The target is an Amphi-Trp domain-containing protein from a SAR202 cluster bacterium.

Target sequence, possibly a single domain: MNTSDSNEKSKVDSEFQKYSLVGSPFKDQLKELDRLIEKTKSGTNIQIETDQENLIAIAPMKAMQGKLKCSISKSETNNWLLKLKIN

Starting nanobody, numbered sequentially like the target: QVQLQESGGGLVQAGGSLRLSCAAAGRTFSIMAMGWFRQAPGKEREFVGTMLGRNSFTYYADSVKGRFIISRDNAKNTVYLQMNSLKPEDTAVYYCAALQINGPDYEVYIYWGQGTQVTVSS

Predicted complex (target, then binder):
């Protein structure tokens, strides 16, 4: 289903600007999420790693309001990965 | 499946208060957050605020901070939106939303209620 698409998606995924919020206080992570949402609206694909389940509970709703695509997965270190991009 | 039922909408004068309720039914144990959106005529749906599942932490849009308060009654699976100091600009259909993240692929689902009309007269 995705062999050649996987190669292209992997190359597109390598163009995500990656940020880690792990270890920061939740209030600071929330502020940074807002900033990165605005950066995504400007055309930058953003990946965020977070250790805060509550951030994952907020982000899809905020992304939807900003007309952004939002996907969620787990990292290898058992943290959350949040990917944001323009629709 | 999660079903959401809003109530409490109505007509109120500017400066007044109103409390909305959203009752959740169905598979409610997997809800991670519940919150509120609103949609004014001719505008896109706008985030109002959310309450996170396990710790009652709340987060609000700037336009309603300090005026709107979300609270929860877990025994009733119900979330409330207390709206104070209402302005005509708050006129909208208010929708309850529930965020569910399920399964090994962490699929994201957002469930919506039917909406309840709030009209603020000047």

Every structure and change in binding described here is computed, not measured.

## Round 1

When phenylalanine in place of Leu52 and glycine in place of Tyr59 enter the starting nanobody, our template, predicted binding weakens. In the template, these CDR2 residues cover much of a target helix: Leu52 lies against Asn54, Ala57 and Ile58, while Tyr59 meets Leu30 and Ile58 and hydrogen-bonds to Lys62. The variant cannot be placed reliably, though glycine necessarily gives up the ring's contacts.

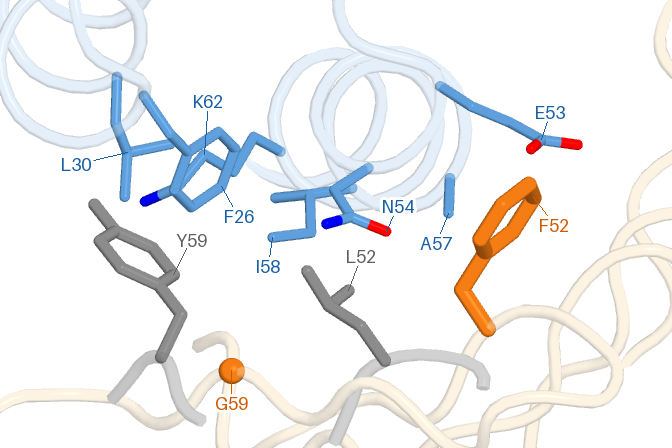
Phe52 and Gly59 near target Ala57, Ile58 and Lys62, with old side chains gray, new ones orange and target residues blue. Dashes in these pictures mark polar contacts in a single prediction; the text goes by what most predictions agree on, which may be fewer bonds.

## Round 2

With asparagine in place of Arg54 and tryptophan in place of Ile101, the binder is predicted to bind about as well as before. Arg54's salt bridge to target Glu53 fades to a faint contact, so it seems dispensable. In CDR3, Ile101 only grazes the target, and tryptophan finds no lasting partner. The template stays.

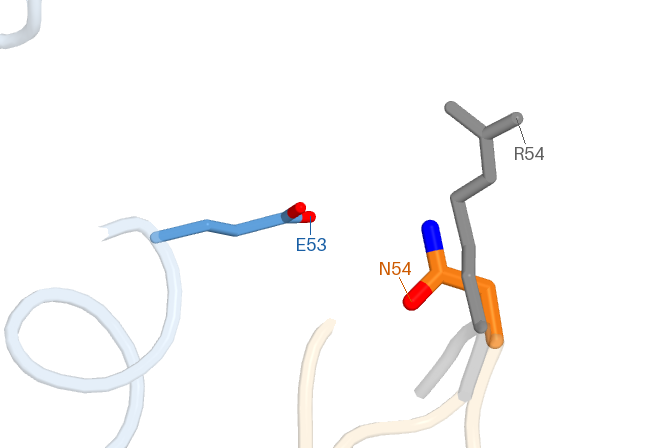
Asparagine in place of Arg54, with target Glu53.

## Round 3

In silico, tryptophan in place of Tyr59 and histidine in place of Tyr106 should leave affinity about unchanged. Trp59 loses the hydrogen bond but still covers target Leu30, Ile58 and Lys62, suggesting that the ring matters more than the hydroxyl. His106 gives up most of the tyrosine's contact with target Ile72, Lys74 and Trp80, at little apparent cost. The template stays.

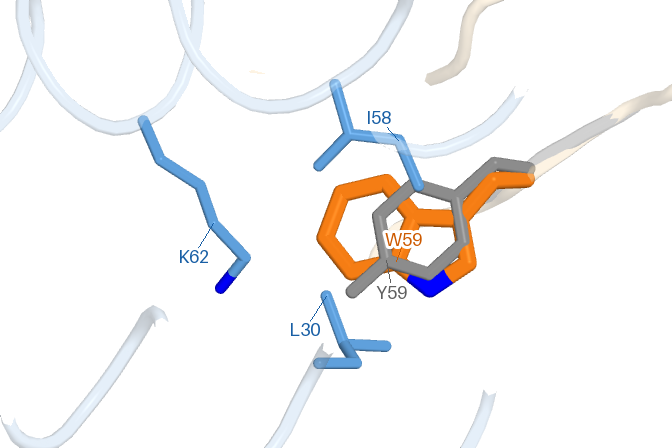
Tryptophan in place of Tyr59, with target Leu30, Ile58 and Lys62.

## Round 4

Next come glycine in place of Tyr59, alanine in place of Leu99, aspartate in place of Tyr106 and serine in place of Ile110. Predicted affinity: far worse. No dependable structure emerges. Every mutation removes nonpolar surface, including that which Leu99 lays against target Ala57 and Pro60, so the loss may be cumulative.

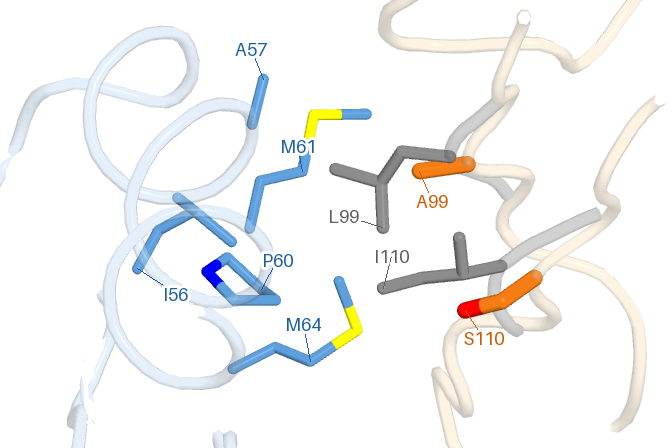
Ala99 and Ser110 overlaid on the template's complex, near target Ala57, Pro60 and Met64.

## Round 5

When the template receives leucine in place of Met32, aspartate in place of Asn55, lysine in place of Tyr59 and phenylalanine in place of Leu99, modelled binding weakens. Asp55 gains a hydrogen bond to target Asn54, and Leu32 and Phe99 find nonpolar partners. Lys59, however, loses target Leu30 and brings positive charge close to target Lys62, a plausible source of the penalty.

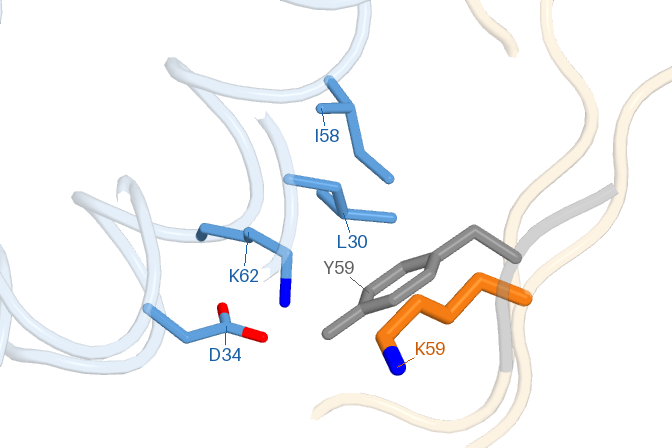
Lysine in place of Tyr59, with target Leu30, Ile58 and Lys62.

## Round 6

As for tyrosine in place of Phe57 with arginine in place of Tyr59, the binder is expected to bind worse. In the template, Phe57 rests against target Phe26. The variant's placement is uncertain, so we can only suspect that another positive charge at 59 suits the neighborhood of target Lys62 poorly.

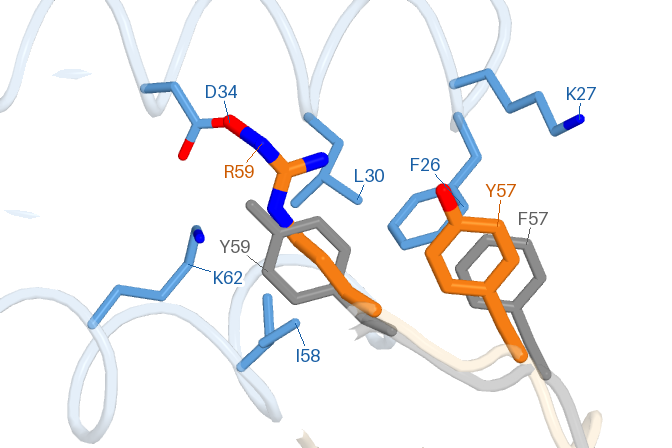
Tyr57 and Arg59, with target Phe26, Leu30, Ile58 and Lys62.

## Round 7

In silico, arginine in place of Thr50, tyrosine in place of Phe57, tryptophan in place of Tyr59 and asparagine in place of Tyr106 should lower affinity sharply. The model offers no trustworthy arrangement. Trp59 is tolerated in round 3, so suspicion falls elsewhere. Thr50 sits at the edge of target Ile58 and Met61, where a long, charged arginine may fit badly.

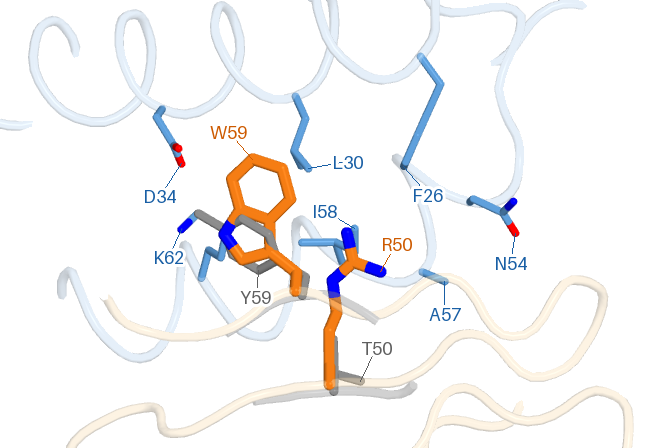
Arg50 and Trp59 overlaid on the template's complex, near target Ile58 and Lys62.

## Round 8

This round brings leucine in place of Met32, glycine in place of Ser56, serine in place of Phe57 and isoleucine in place of Val108. Predicted affinity: maintained. Ile108 keeps valine's partners, target Pro60 and Ile72, and also reaches the strand residues Cys70 and Ser71. Meanwhile Ser57 lets go of target Phe26 and binder Tyr59 slips off target Leu30, so gains and losses may cancel. The template stays.

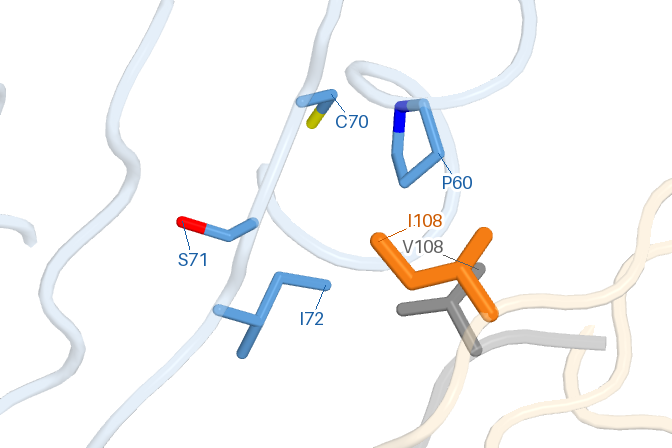
Isoleucine in place of Val108, with target Pro60, Cys70, Ser71 and Ile72.

## Round 9

When serine in place of Arg54 and isoleucine in place of Val108 are introduced, predicted binding improves, and this becomes the template. The salt bridge to target Glu53 disappears, while binder Asn55 gains a hydrogen bond to target Asn54. Isoleucine's extra carbon again extends contact to target Cys70 and Ser71. Better filling between helix and strand is a likely contributor, although neither mutation is tested alone.

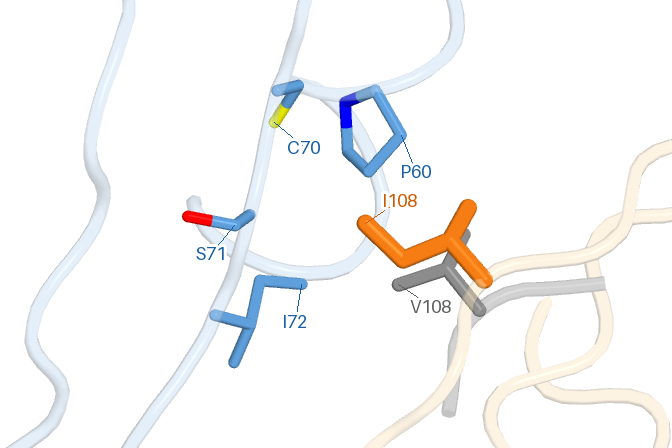
Isoleucine in place of Val108, between target Pro60 and Cys70, Ser71 and Ile72.

## Round 10

With arginine in place of Tyr106 and methionine in place of Ile108, the binder should bind about as well as before. Met108 retains target Pro60, Cys70 and Ile72. Arg106 trades the tyrosine's partners for target Ser73, while binder Met32 picks up target Trp80, perhaps compensating. The template stays.

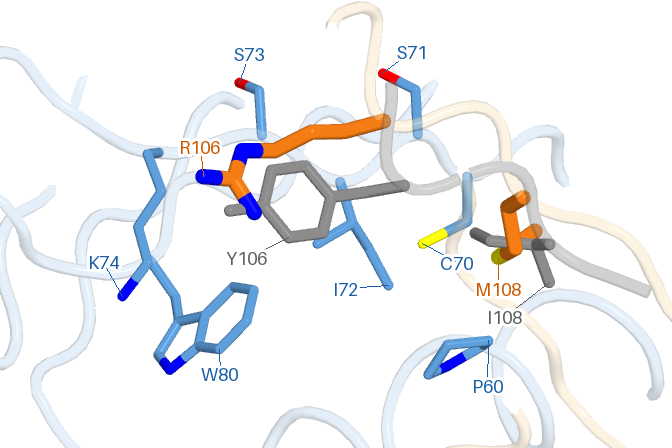
Arg106 and Met108, with target Pro60, Cys70, Ile72, Ser73 and Trp80.

## Round 11

In silico, leucine in place of Ala33, leucine in place of Asn55, valine in place of Ile101 and tryptophan in place of Tyr106 should greatly lower affinity. The binder shifts, and Trp106 lands on a different patch that includes target Phe16 and Lys83. Leu55 loses the hydrogen bond to target Asn54, and binder Phe47 loses its backbone bond to target Gln65. Leu33, pressed against target Ala57 and Met61, may be too bulky for the original fit.

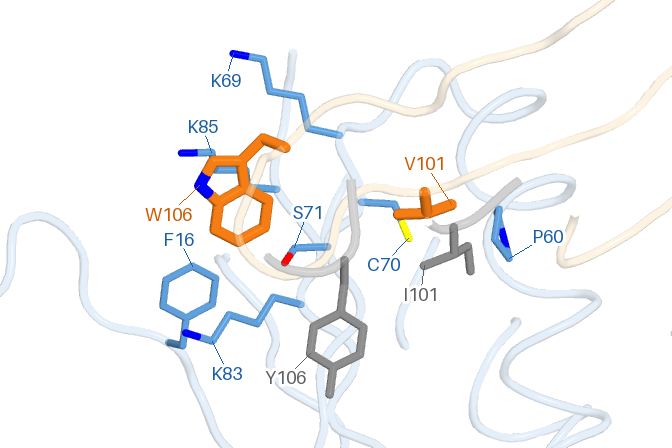
Val101 and Trp106, with target Phe16, Pro60, Cys70 and Lys83.

## Round 12

Now we have serine in place of Ala33 and phenylalanine in place of Ile110. Predicted affinity: improved, and both mutations join the template. Alanine in CDR1 only brushes the target helix, whereas serine stays small and hydrogen-bonds to the backbone of target Ala57. Ile110 meets target Met64, but the broader phenylalanine also covers Pro60 and Met61, whose flexible, nonpolar methionine suits an aromatic ring. Either mutation could account for the gain.

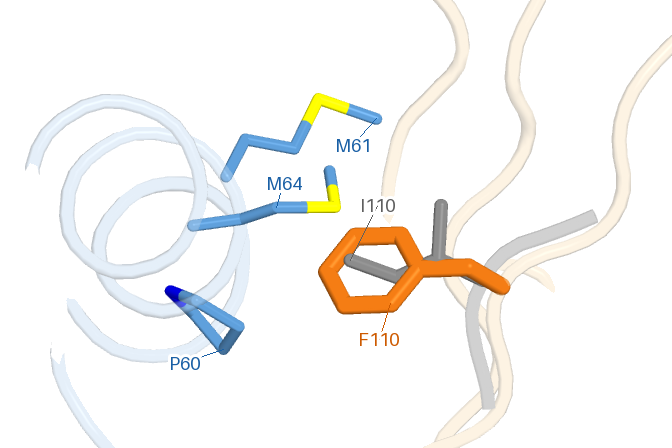
Phenylalanine in place of Ile110, with target Pro60, Met61 and Met64.

## Round 13

When phenylalanine in place of Leu52 and isoleucine in place of Leu99 are introduced, computed binding weakens. Phe52 exchanges the target's nonpolar Ile58 for charged Glu53, and Ile99 exchanges target Ala57 for Met61. Both remain hydrophobic, which suggests that shape matters along this helix.

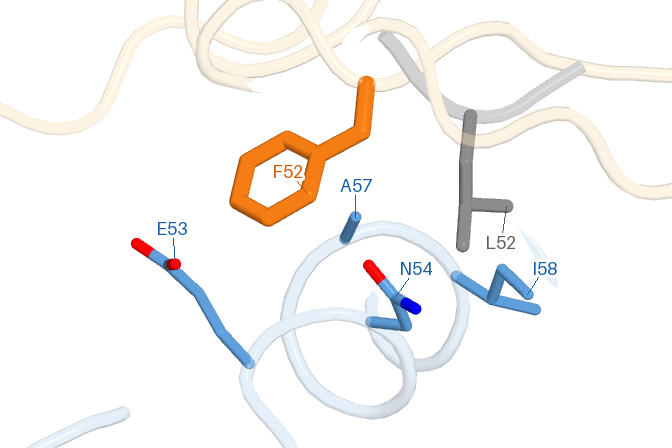
Phenylalanine in place of Leu52, with target Glu53, Asn54, Ala57 and Ile58.

## Round 14

As for lysine in place of Met32, valine in place of Met34, serine in place of Phe57 and alanine in place of Gly103, the binder is predicted to bind far worse. None of the new residues holds the target. Position 32 loses target Glu53 and Ala57, position 57 loses Phe26 and Ile58, and the binder's framework Phe37 parts from target Met64. Which loss matters is unclear.

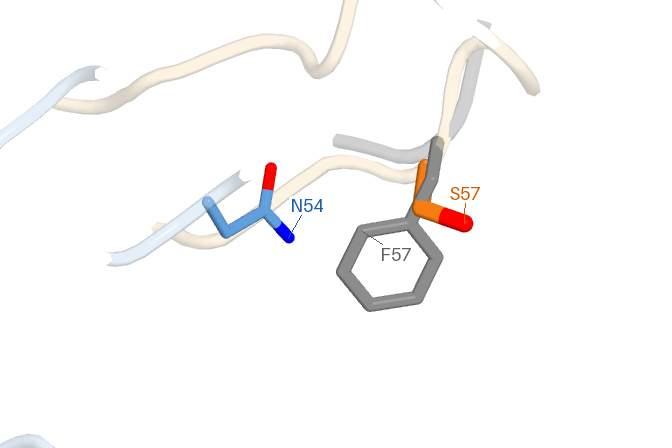
Serine in place of Phe57, with target Asn54.

## Round 15

In silico, tryptophan in place of Tyr59 and leucine in place of Tyr106 should make little difference to affinity. Trp59 again stays against target Lys62 without a hydrogen bond. Leu106 preserves contact with target Ile72, Lys74 and Trp80 and adds Ser73, so this strand surface apparently needs no aromatic partner. The template stays.

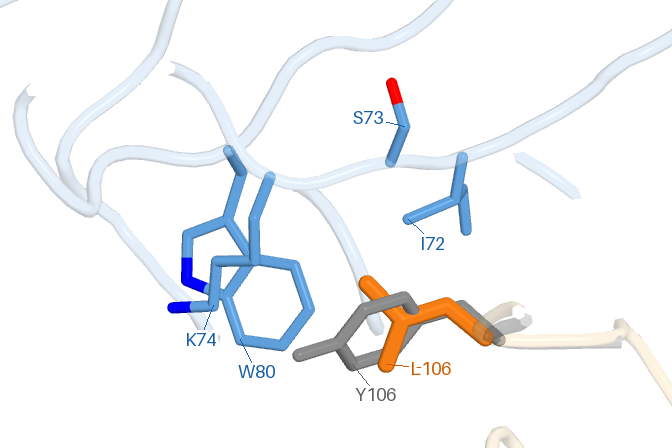
Leucine in place of Tyr106, with target Ile72, Ser73, Lys74 and Trp80.

## Round 16

Here the mutations are tyrosine in place of Met32 and lysine in place of Tyr59. Predicted affinity: much worse. Tyr32 gains a hydrogen bond to target Glu53 but leaves Ala57. Lys59 still reaches target Leu30, yet loses the tyrosine's contact and hydrogen bond with Lys62, adding to the case against positive charge here.

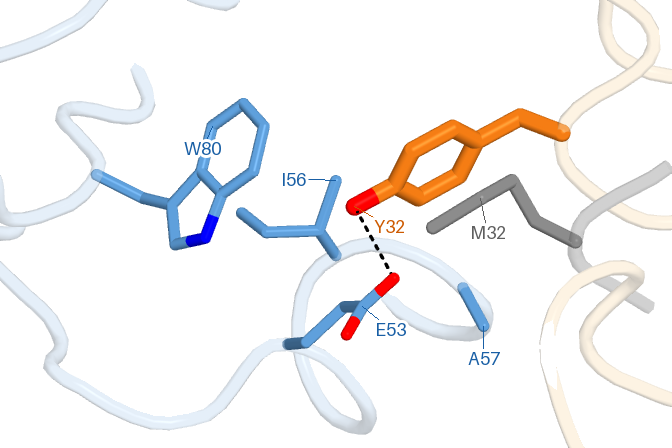
Tyrosine in place of Met32, with target Glu53, Ile56 and Ala57.

## Round 17

When lysine in place of Ser33 and phenylalanine in place of Leu52 are introduced, predicted binding weakens greatly. Lys33 forfeits the backbone hydrogen bond to target Ala57, and neighboring binder Met32 loses its contacts. Phe52 again misses target Ile58. Like round 11, this suggests there is little room at 33.

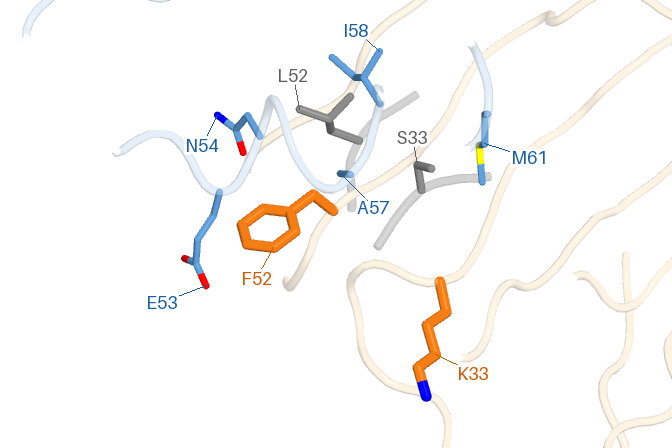
Lys33 and Phe52, with target Glu53, Ala57, Ile58 and Met61.

## Round 18

With leucine in place of Phe57 and aspartate in place of Tyr106, the binder is expected to bind far worse. No credible complex is found, leaving the cause open. Aspartate, also present in round 4, may be poorly suited to the nonpolar target residues Ile72 and Trp80, despite nearby Lys74.

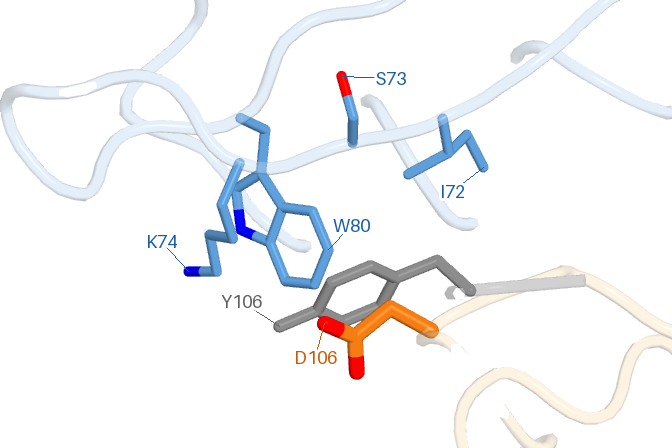
Asp106 overlaid on the template's complex, near target Ile72, Lys74 and Trp80.

## Round 19

In silico, lysine in place of Met32, valine in place of Met34, methionine in place of Gly53 and glycine in place of Phe57 should raise affinity, and all are carried forward. The contacts do not explain this: Lys32 and Val34 only skim the target, and Met53 and Gly57 make no lasting contact. Round 14 shares Lys32 and Val34, so the difference lies among positions 53, 57 and 103, perhaps in loop shape.

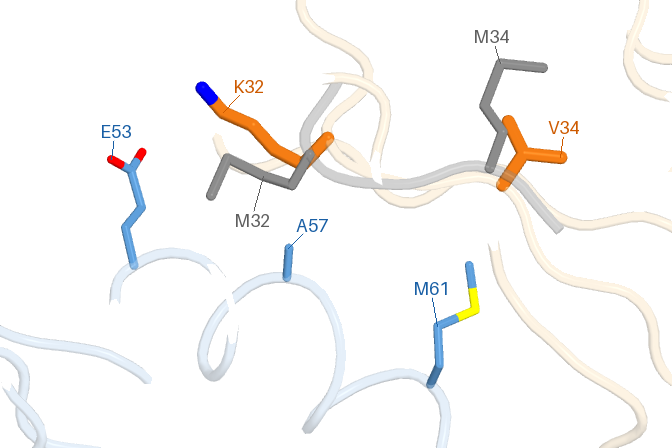
Lys32 and Val34, with target Glu53, Ala57 and Met61.

## What the target wants

The best design overall comes from round 19: QVQLQESGGGLVQAGGSLRLSCAAAGRTFSIKSVGWFRQAPGKEREFVGTMLMSNSGTYYADSVKGRFIISRDNAKNTVYLQMNSLKPEDTAVYYCAALQINGPDYEIYFYWGQGTQVTVSS

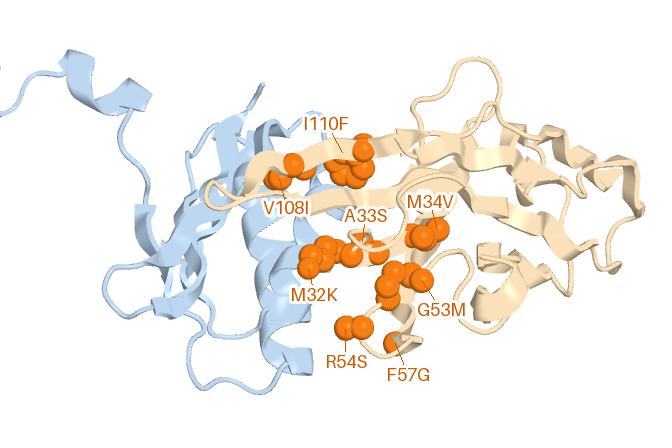
The final complex, with the target pale blue, the binder pale orange and side chains that differ from the start as orange spheres.

This design is predicted to bind far better than the starting nanobody, with moderate confidence in its interface.

The predictions favor close nonpolar coverage of the target helix from Ala57 to Met64. The binder supplies leucines at 52 and 99, phenylalanine at 110, and framework Phe37 and Trp112. Isoleucine or methionine at 108 links that helix to the target strand at Cys70 and Ile72, which binder Ile101 also touches. Position 59 favors an aromatic ring near target Ile58, and 106 accepts tyrosine or leucine against target Ile72 and Trp80, tolerating histidine and arginine too.

Among polar contacts, the predictions favor a small serine at 33 bonded to the backbone of target Ala57. The framework keeps Glu44 paired with target Lys67 and Phe47 bonded to target Gln65. Neither the Arg54 salt bridge nor the Phe57 ring appears essential.

Since mutations always come in groups, the cautions are inferences. The predictions disfavor bulk at 33, phenylalanine at 52, glycine or positive charge at 59, aspartate at 106, and stripping several nonpolar contacts at once.